# A nanobody against an AlpA family transcriptional regulator

A tryptophan lies at the heart of this site, in a helix it shares with glutamates, a glutamine and several alanines, beside a short glycine-bearing loop. The target was an AlpA family transcriptional regulator from Pseudomonadota, possibly a single domain of it. All structures and changes in binding described here were computed, not measured.

Target: MNPSNSGAPAQRESFLRLPAVEQQTGLKKSAIYAGAKVGRFPQPVRLSRRCVVWRDSEIQQWIAERVAASQAPNATNSGAMLK

Starting nanobody: QVQLVESGGGLVQAGGSLRLSCAVSGRTFSAIILGWFRQAPGKEREFVAGIRLVGGTTYVADSAKGRFTISRDNAKNSVYLQMDSLKPEDTALYYCAAITRWRRYISKDEEDYDYWGQGTQVTVSS

Computed backbone of the complex, before any changes:
Amino acid sequence: MNPSNSGAPAQRESFLRLPAVEQQTGLKKSAIYAGAKVGRFPQPVRLSRRCVVWRDSEIQQWIAERVAASQAPNATNSGAMLK
Amino acid sequence: QVQLVESGGGLVQAGGSLRLSCAVSGRTFSAIILGWFRQAPGKEREFVAGIRLVGGTTYVADSAKGRFTISRDNAKNSVYLQMDSLKPEDTALYYCAAITRWRRYISKDEEDYDYWGQGTQVTVSS
Repeated sequence: MNPSNSGAPAQRESFLRLPAVEQQTGLKKSAIYAGAKVGRFPQPVRLSRRCVVWRDSEIQQWIAERVAASQAPNATNSGAMLK
Repeated sequence: QVQLVESGGGLVQAGGSLRLSCAVSGRTFSAIILGWFRQAPGKEREFVAGIRLVGGTTYVADSAKGRFTISRDNAKNSVYLQMDSLKPEDTALYYCAAITRWRRYISKDEEDYDYWGQGTQVTVSS
């Protein structure tokens, strides 16, 4: 947290449960967990033994990076990160 | 395995410039973030600058802001640190390091970096 920026806009972090992550990323459960396990997908936040969520902001940034990678034929090979 | 090889270090007069290079290779791939760290004699290693390899977002430490620029060359699988207006206090061994697990922010914490180069010496004389 950066408390010296108390004037920052109300920055609300939302948690997404697995179904929302699947819907927003287009990935299925197995790909999401496999990607997180090997460090190629955002790490979940464990709120309890049975409650695992993802930060919405991280999911959105990951999505934006995937889109950028797919649209930049001369830029990067980062699209291979999930293969 | 990611392998990192730094080059471009040397001796330079104060006010001068150097460009460091970090060549990235390995058996398996996918550095997410590359960072430059430096360590002066008798001091702790400190973060200098970092770049996300997808999208090219950069972050430069306050001590180097305005003087150092980090960039990348996708065709050469290389990351560069352009160092301008060098000062004697910039004298240090400069390391390239990589984060290979996805994270949102470029980390300044050396323990988050999984792979390290051997370093290249930069010496700035007055």

Numbering runs sequentially along each chain, not by an antibody scheme. At the start, the nanobody's CDR3 residue Trp102 lay against the target's Trp62, flanked by Arg101 at the loop and Arg104 on the helix. From CDR2, Arg52 and Val54 met the target's Glu65. Each design was compared with the best so far, the working design.

## Glutamate in place of Tyr105

Tyr105, in CDR3, had no lasting contact with the target. Glutamate there was predicted to strengthen binding and entered the working design. It made no steady contact either, and although the nanobody sat differently, the contacts did not explain the gain.

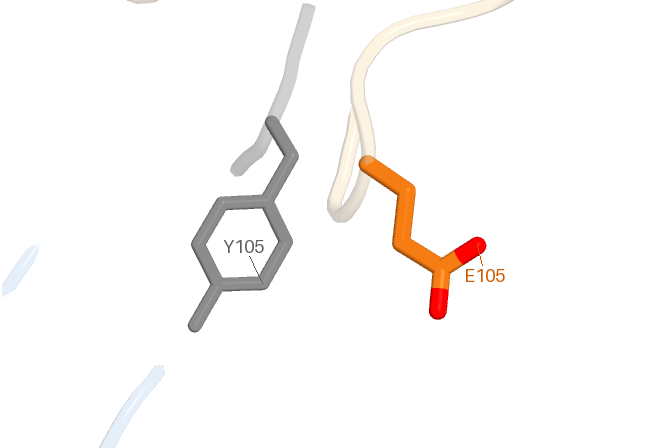
Glutamate in place of Tyr105, with the old side chain gray and the new orange; target residues, blue in close-ups, are too distant to appear. Throughout, dashed lines are the polar contacts of just the one model drawn; a bond that most other predictions lack is treated as absent in the text.

## Serine in place of Arg52, phenylalanine in place of Arg104

Arg52 touched the target's Gln61 and formed a salt bridge with Glu65; Arg104 paired with Glu58 but lay against the target's like-charged Arg55. The double substitution was a far poorer predicted binder. No reliable pose emerged. Lost charge pairing was a plausible cause, though the two changes could not be separated here.

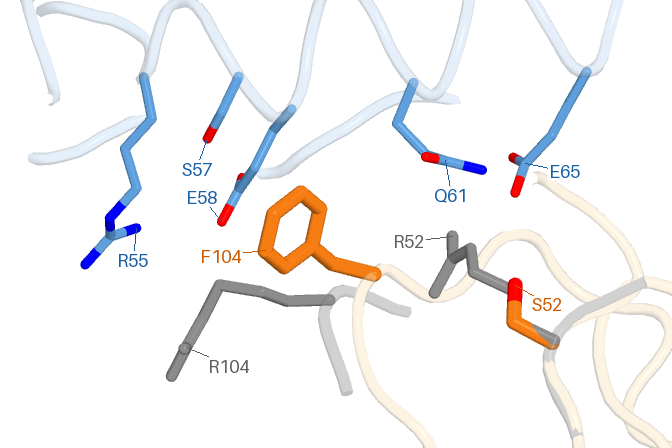
Ser52 and Phe104 overlaid on the earlier pose, near target Arg55, Glu58, Gln61 and Glu65.

## Aspartate in place of Ser30, leucine in place of Gly55

Neither Ser30 in CDR1 nor Gly55 in CDR2 engaged the target steadily. Together the substitutions were expected to enhance affinity, and both were kept. In a new pose, Asp30 formed a salt bridge with the target's Arg40 and Leu55 rested on Glu65. Either added contact might have helped.

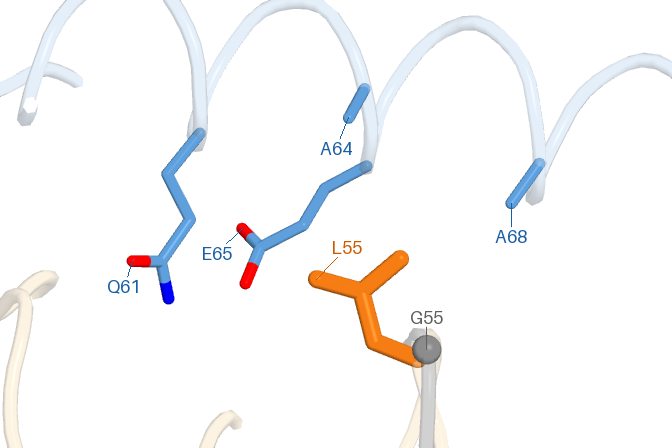
Leucine in place of Gly55 near target Gln61, Ala64 and Glu65, with the old binder overlaid on the new pose.

## Arginine in place of Leu55, valine in place of Tyr59

Leu55 leaned on the target's Glu65, while Tyr59, also in CDR2, made no steady contact. This design was predicted to bind much more weakly. The new arginine touched Glu65 without forming a salt bridge, and Val59 stayed unengaged. Neither observation accounted for so large a loss.

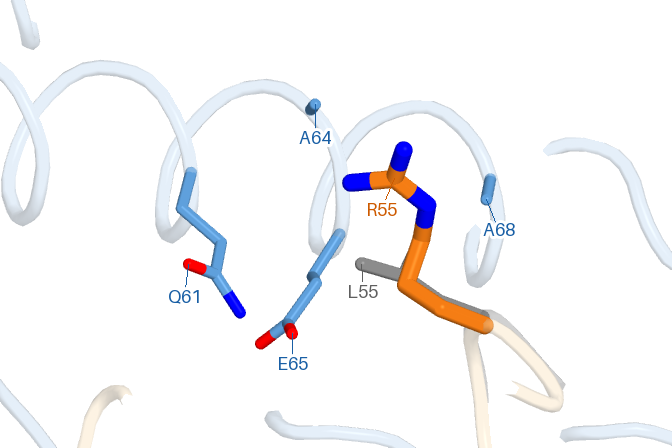
Arginine in place of the nanobody's Leu55, beside target Gln61, Ala64, Glu65 and Ala68.

## Tyrosine in place of Val54, aspartate in place of Thr100

Val54 sat against the target's Glu65 and Ala69, and Thr100 in CDR3 grazed Gly39. Predicted binding was essentially unchanged, so the working design stood. As the pose shifted, Tyr54 reached Ala68, Ala69 and Ala72, Leu55 met Ala64, and Trp102 met Arg40. Position 54 left Glu65 and position 100 lost contact, perhaps offsetting those gains.

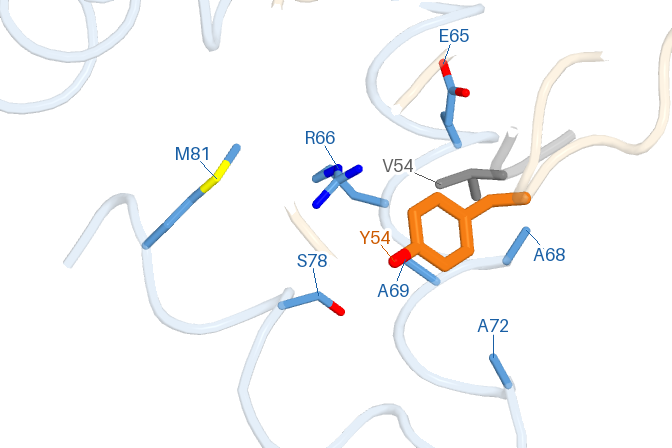
Tyrosine in place of Val54, with target Glu65, Ala68, Ala69 and Ala72.

## Glutamine in place of Arg52, methionine in place of Val54

Arg52 held its salt bridge to the target's Glu65, and Val54 covered Glu65 and Ala69. Replacing both was expected to reduce affinity sharply. The complex could not be modelled with confidence. Neutral glutamine cannot form a salt bridge, a likely liability, although methionine may have contributed.

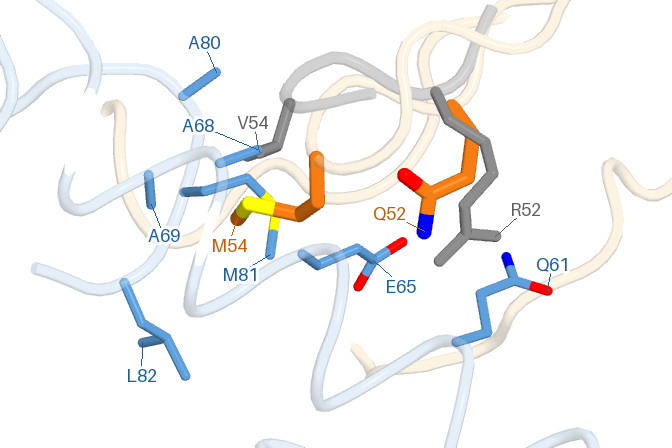
Gln52 and Met54 overlaid on the earlier pose, near target Gln61, Glu65 and Ala69.

## Tyrosine in place of Phe29, leucine in place of Glu105

Phe29 in CDR1 brushed the target's Arg40 and the stretch from Gly79 to Leu82; Glu105 had no steady partner. The pair left predicted affinity about level and was not adopted. Tyr29 made a backbone hydrogen bond with Met81, and Leu105 remained free. Arg104 still touched the target's Ser57 but lost its hydrogen bond there and a salt bridge to Glu13, possibly cancelling any benefit.

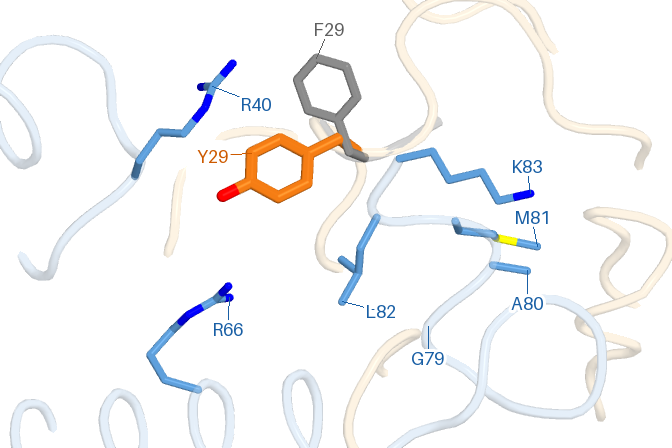
Tyrosine in place of Phe29, near target Arg40, Ala80, Met81 and Leu82.

## Isoleucine in place of Leu55, glutamine in place of Glu105

Leu55 contacted the target's Glu65, whereas Glu105 held nothing steadily. This design was a poorer predicted binder. The pose moved, yet Ile55 still met Glu65 and Gln105 found no partner, so the contacts left the decline unexplained.

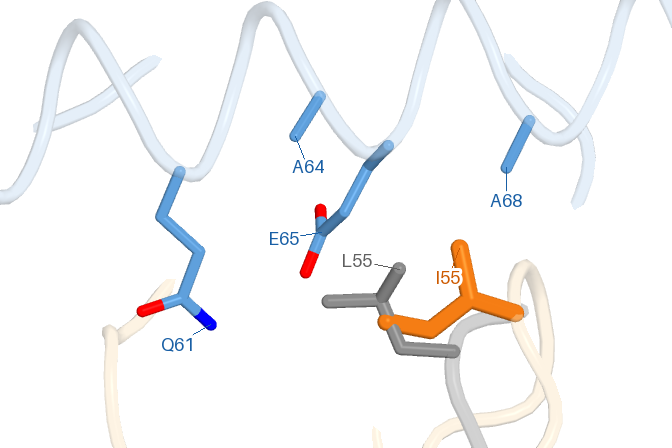
Isoleucine in place of Leu55, beside target Gln61, Ala64, Glu65 and Ala68.

## Phenylalanine in place of Arg104

Arg104 formed a salt bridge with the target's Glu13, hydrogen-bonded to Ser57 and lay along Glu58, close to the positive Arg55. Its backbone bonded to Gln61. With phenylalanine the nanobody was predicted to bind more tightly, and this became the working design.

The ring covered Ser57, Glu58 and Gln61, the backbone bond survived, and Leu55 gained contact with Gln61 and Ala64. Broad packing without charge repulsion probably outweighed the lost polar bonds. In hindsight, serine at 52 looked the likelier culprit in the earlier pairing.

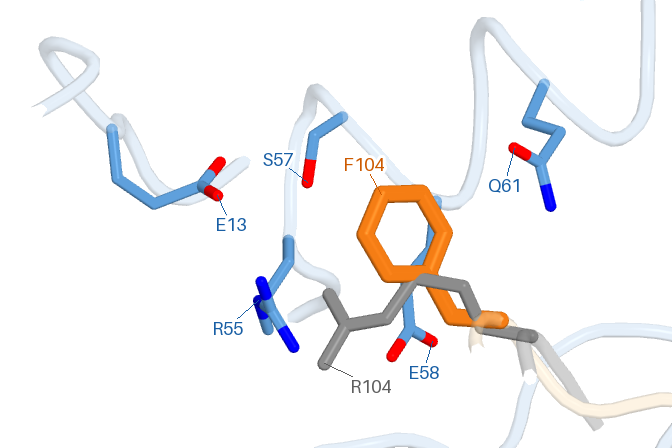
Phenylalanine in place of Arg104, among target Glu13, Arg55, Ser57, Glu58 and Gln61.

## Aspartate in place of Arg52

Arg52 was still paired with the target's Glu65. Reversing its charge was predicted to weaken binding greatly. No trustworthy pose remained, presumably because an attraction had given way to two carboxylates facing each other.

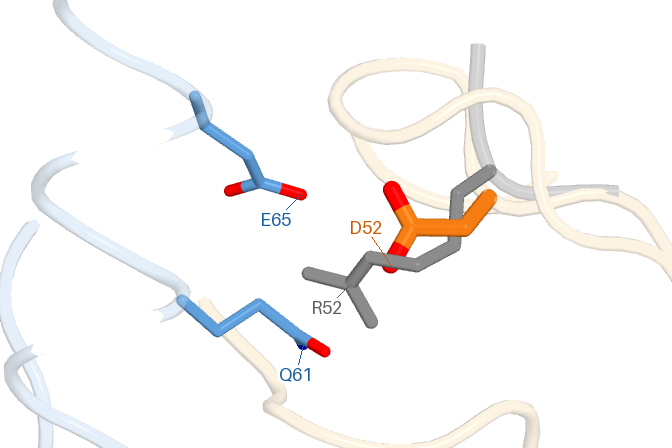
Aspartate in place of Arg52, overlaid on the earlier pose beside target Gln61 and Glu65.

## Valine in place of Phe104

Phe104 spanned the target's Ser57, Glu58 and Gln61. Valine made a much poorer predicted binder. It kept Glu58 and Gln61, backbone bond included, but not Ser57. The pose shifted, Leu55 left Ala64, and the nanobody's Val24 and Asn77 met the target's Met81. A short, branched side chain probably covered too little of the helix.

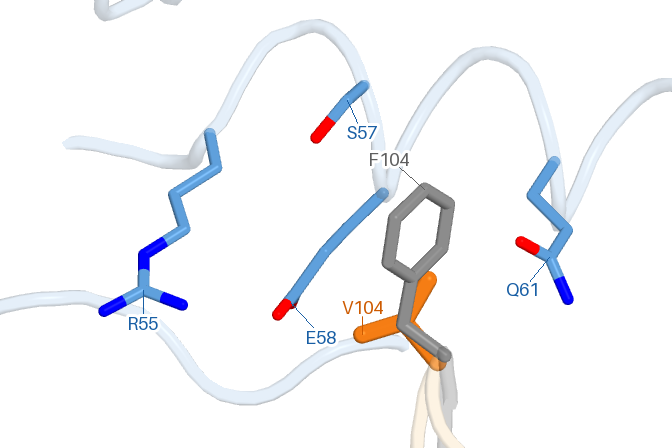
Valine in place of Phe104, near target Ser57, Glu58 and Gln61.

## Leucine in place of Phe104

The same ring, lying across the target's Ser57, Glu58 and Gln61, was next exchanged for leucine. Expected affinity hardly moved, and phenylalanine stayed. In a shifted pose, Leu104 touched Glu58 and Gln61 without the backbone bond, while Val54 lost Ala68 and Leu55 lost Gln61. Since leucine also missed Ser57, that contact could not explain valine's result; nonpolar reach seemed more important than aromaticity.

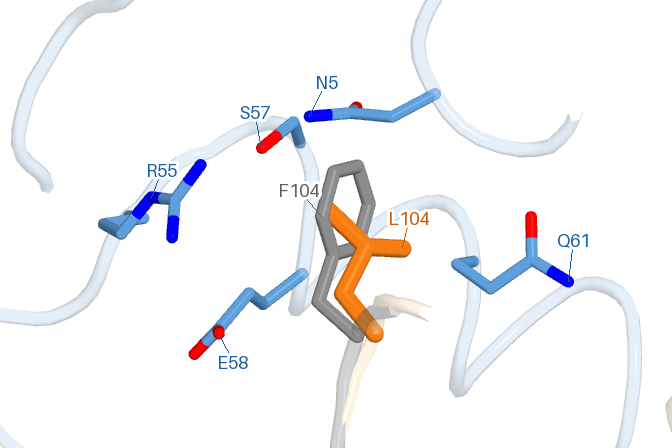
Leucine in place of Phe104, near target Ser57, Glu58 and Gln61.

## Lysine in place of Arg52, asparagine in place of Leu55

Arg52 bridged to the target's Glu65, and Leu55 nestled against Gln61, Ala64 and Glu65. The combination was expected to reduce affinity. Lys52 preserved the salt bridge, but Asn55 only skimmed the helix. In the altered pose Trp102 pressed on Glu65, Val54 left Ala68 and Ala69, and Asp30 parted from Arg40. Poorer packing may have been responsible, though neither substitution was isolated.

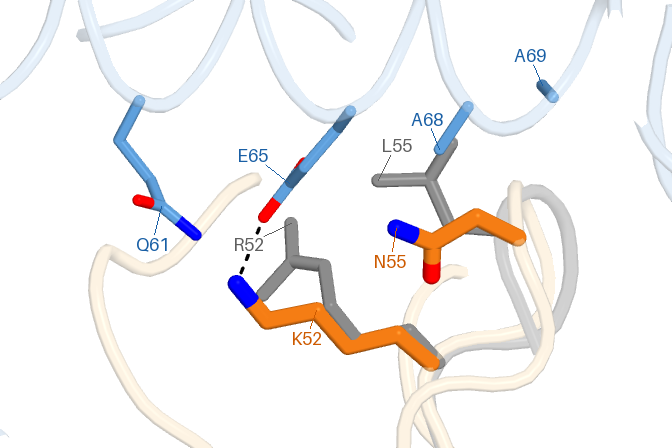
Lys52 and Asn55 near target Gln61, Glu65, Ala68 and Ala69, with the old binder overlaid on the new pose.

## Leucine in place of Asp30, serine in place of Glu105

Asp30 formed a salt bridge with the target's Arg40, and Glu105 remained without a partner. These substitutions were predicted to strengthen binding, and both were carried forward. Leu30 only grazed Arg40, and Ser105 made no steady contact. The salt bridge was apparently dispensable, but the contacts offered no reason for the improvement.

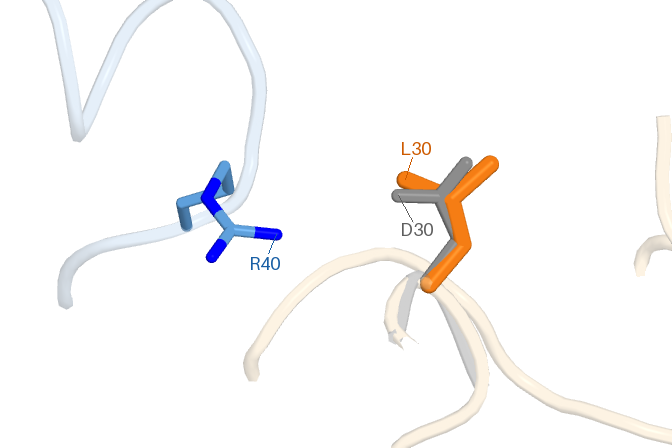
Leucine in place of Asp30 beside target Arg40, with the old binder overlaid on the new pose.

## Threonine in place of Arg101, serine in place of Trp102

Arg101 hydrogen-bonded to the backbone of the target's Lys37 and rested on Gly39. Trp102 made a backbone bond with Gly39, lay among Pro42, Glu58, Gln61 and Trp62, and hydrogen-bonded to Glu65. The design was predicted to bind far more weakly. It found no dependable pose, probably because two small side chains could not fill the space between loop and helix.

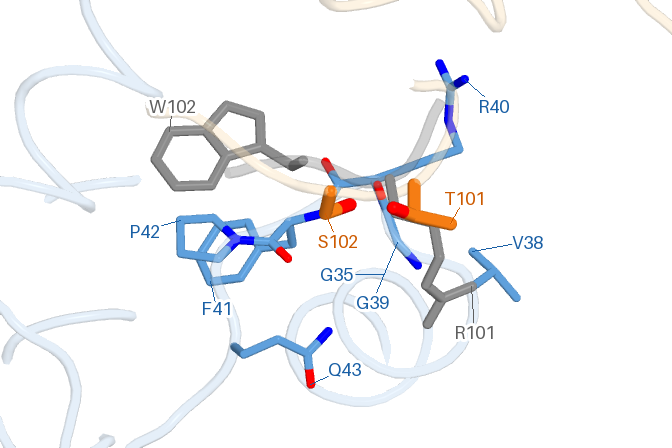
Thr101 and Ser102 overlaid on the earlier pose, near target Val38, Gly39, Arg40 and Pro42.

## Methionine in place of Arg52

Arg52 again began in its salt bridge with the target's Glu65. Methionine was expected to reduce affinity steeply. It made only glancing contact with Gln61 and Glu65, and Val54 lost Ala69. Length without positive charge appeared insufficient.

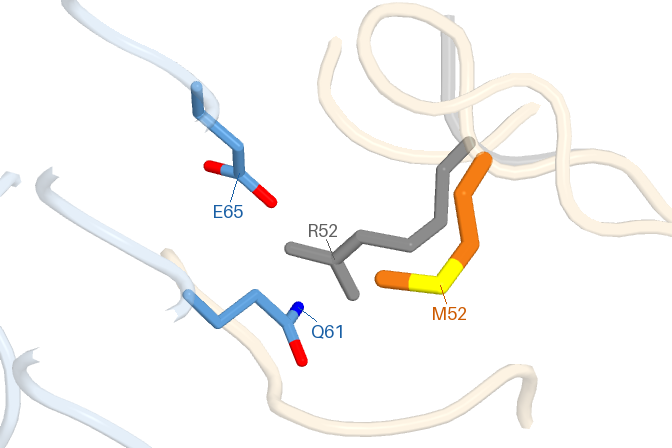
Methionine in place of Arg52, beside target Gln61 and Glu65.

## The final design and what the target favored

The best design differed from the start by Leu30, Leu55, Phe104 and Ser105. It was a far better predicted binder, with a confidently modelled interface.

Final nanobody: QVQLVESGGGLVQAGGSLRLSCAVSGRTFLAIILGWFRQAPGKEREFVAGIRLVLGTTYVADSAKGRFTISRDNAKNSVYLQMDSLKPEDTALYYCAAITRWRFSISKDEEDYDYWGQGTQVTVSS

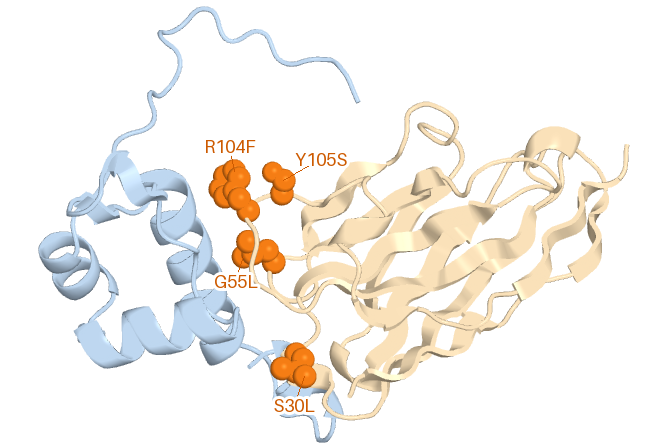
The final complex, target pale blue and nanobody pale orange, with side chains changed from the start as orange spheres.

The predictions favored a positive charge at nanobody position 52, facing the target's Glu65, preferably arginine. Every design with a neutral or acidic residue there fared far worse. They also favored keeping Arg101 at the target's loop and Trp102 against Pro42 and Trp62, although these were only tested together.

Along the target's helix, the predictions favored nonpolar packing despite the nearby acids. Position 104 suited phenylalanine or leucine over Glu58 and Gln61; arginine did less well, and valine was one to avoid. Val54 and Leu55 covered the helix from Gln61 to Ala69, and every replacement of Leu55 came in a poorer predicted binder, though always alongside another substitution.

At the rim, the nanobody's Phe29 met Arg40 and Ala80, Leu53 met Met81, and framework Asn74 met Leu82, none tested alone. Position 30 needed no salt bridge, and position 105 influenced the predictions without steady contact, so neither offered a clear chemical rule.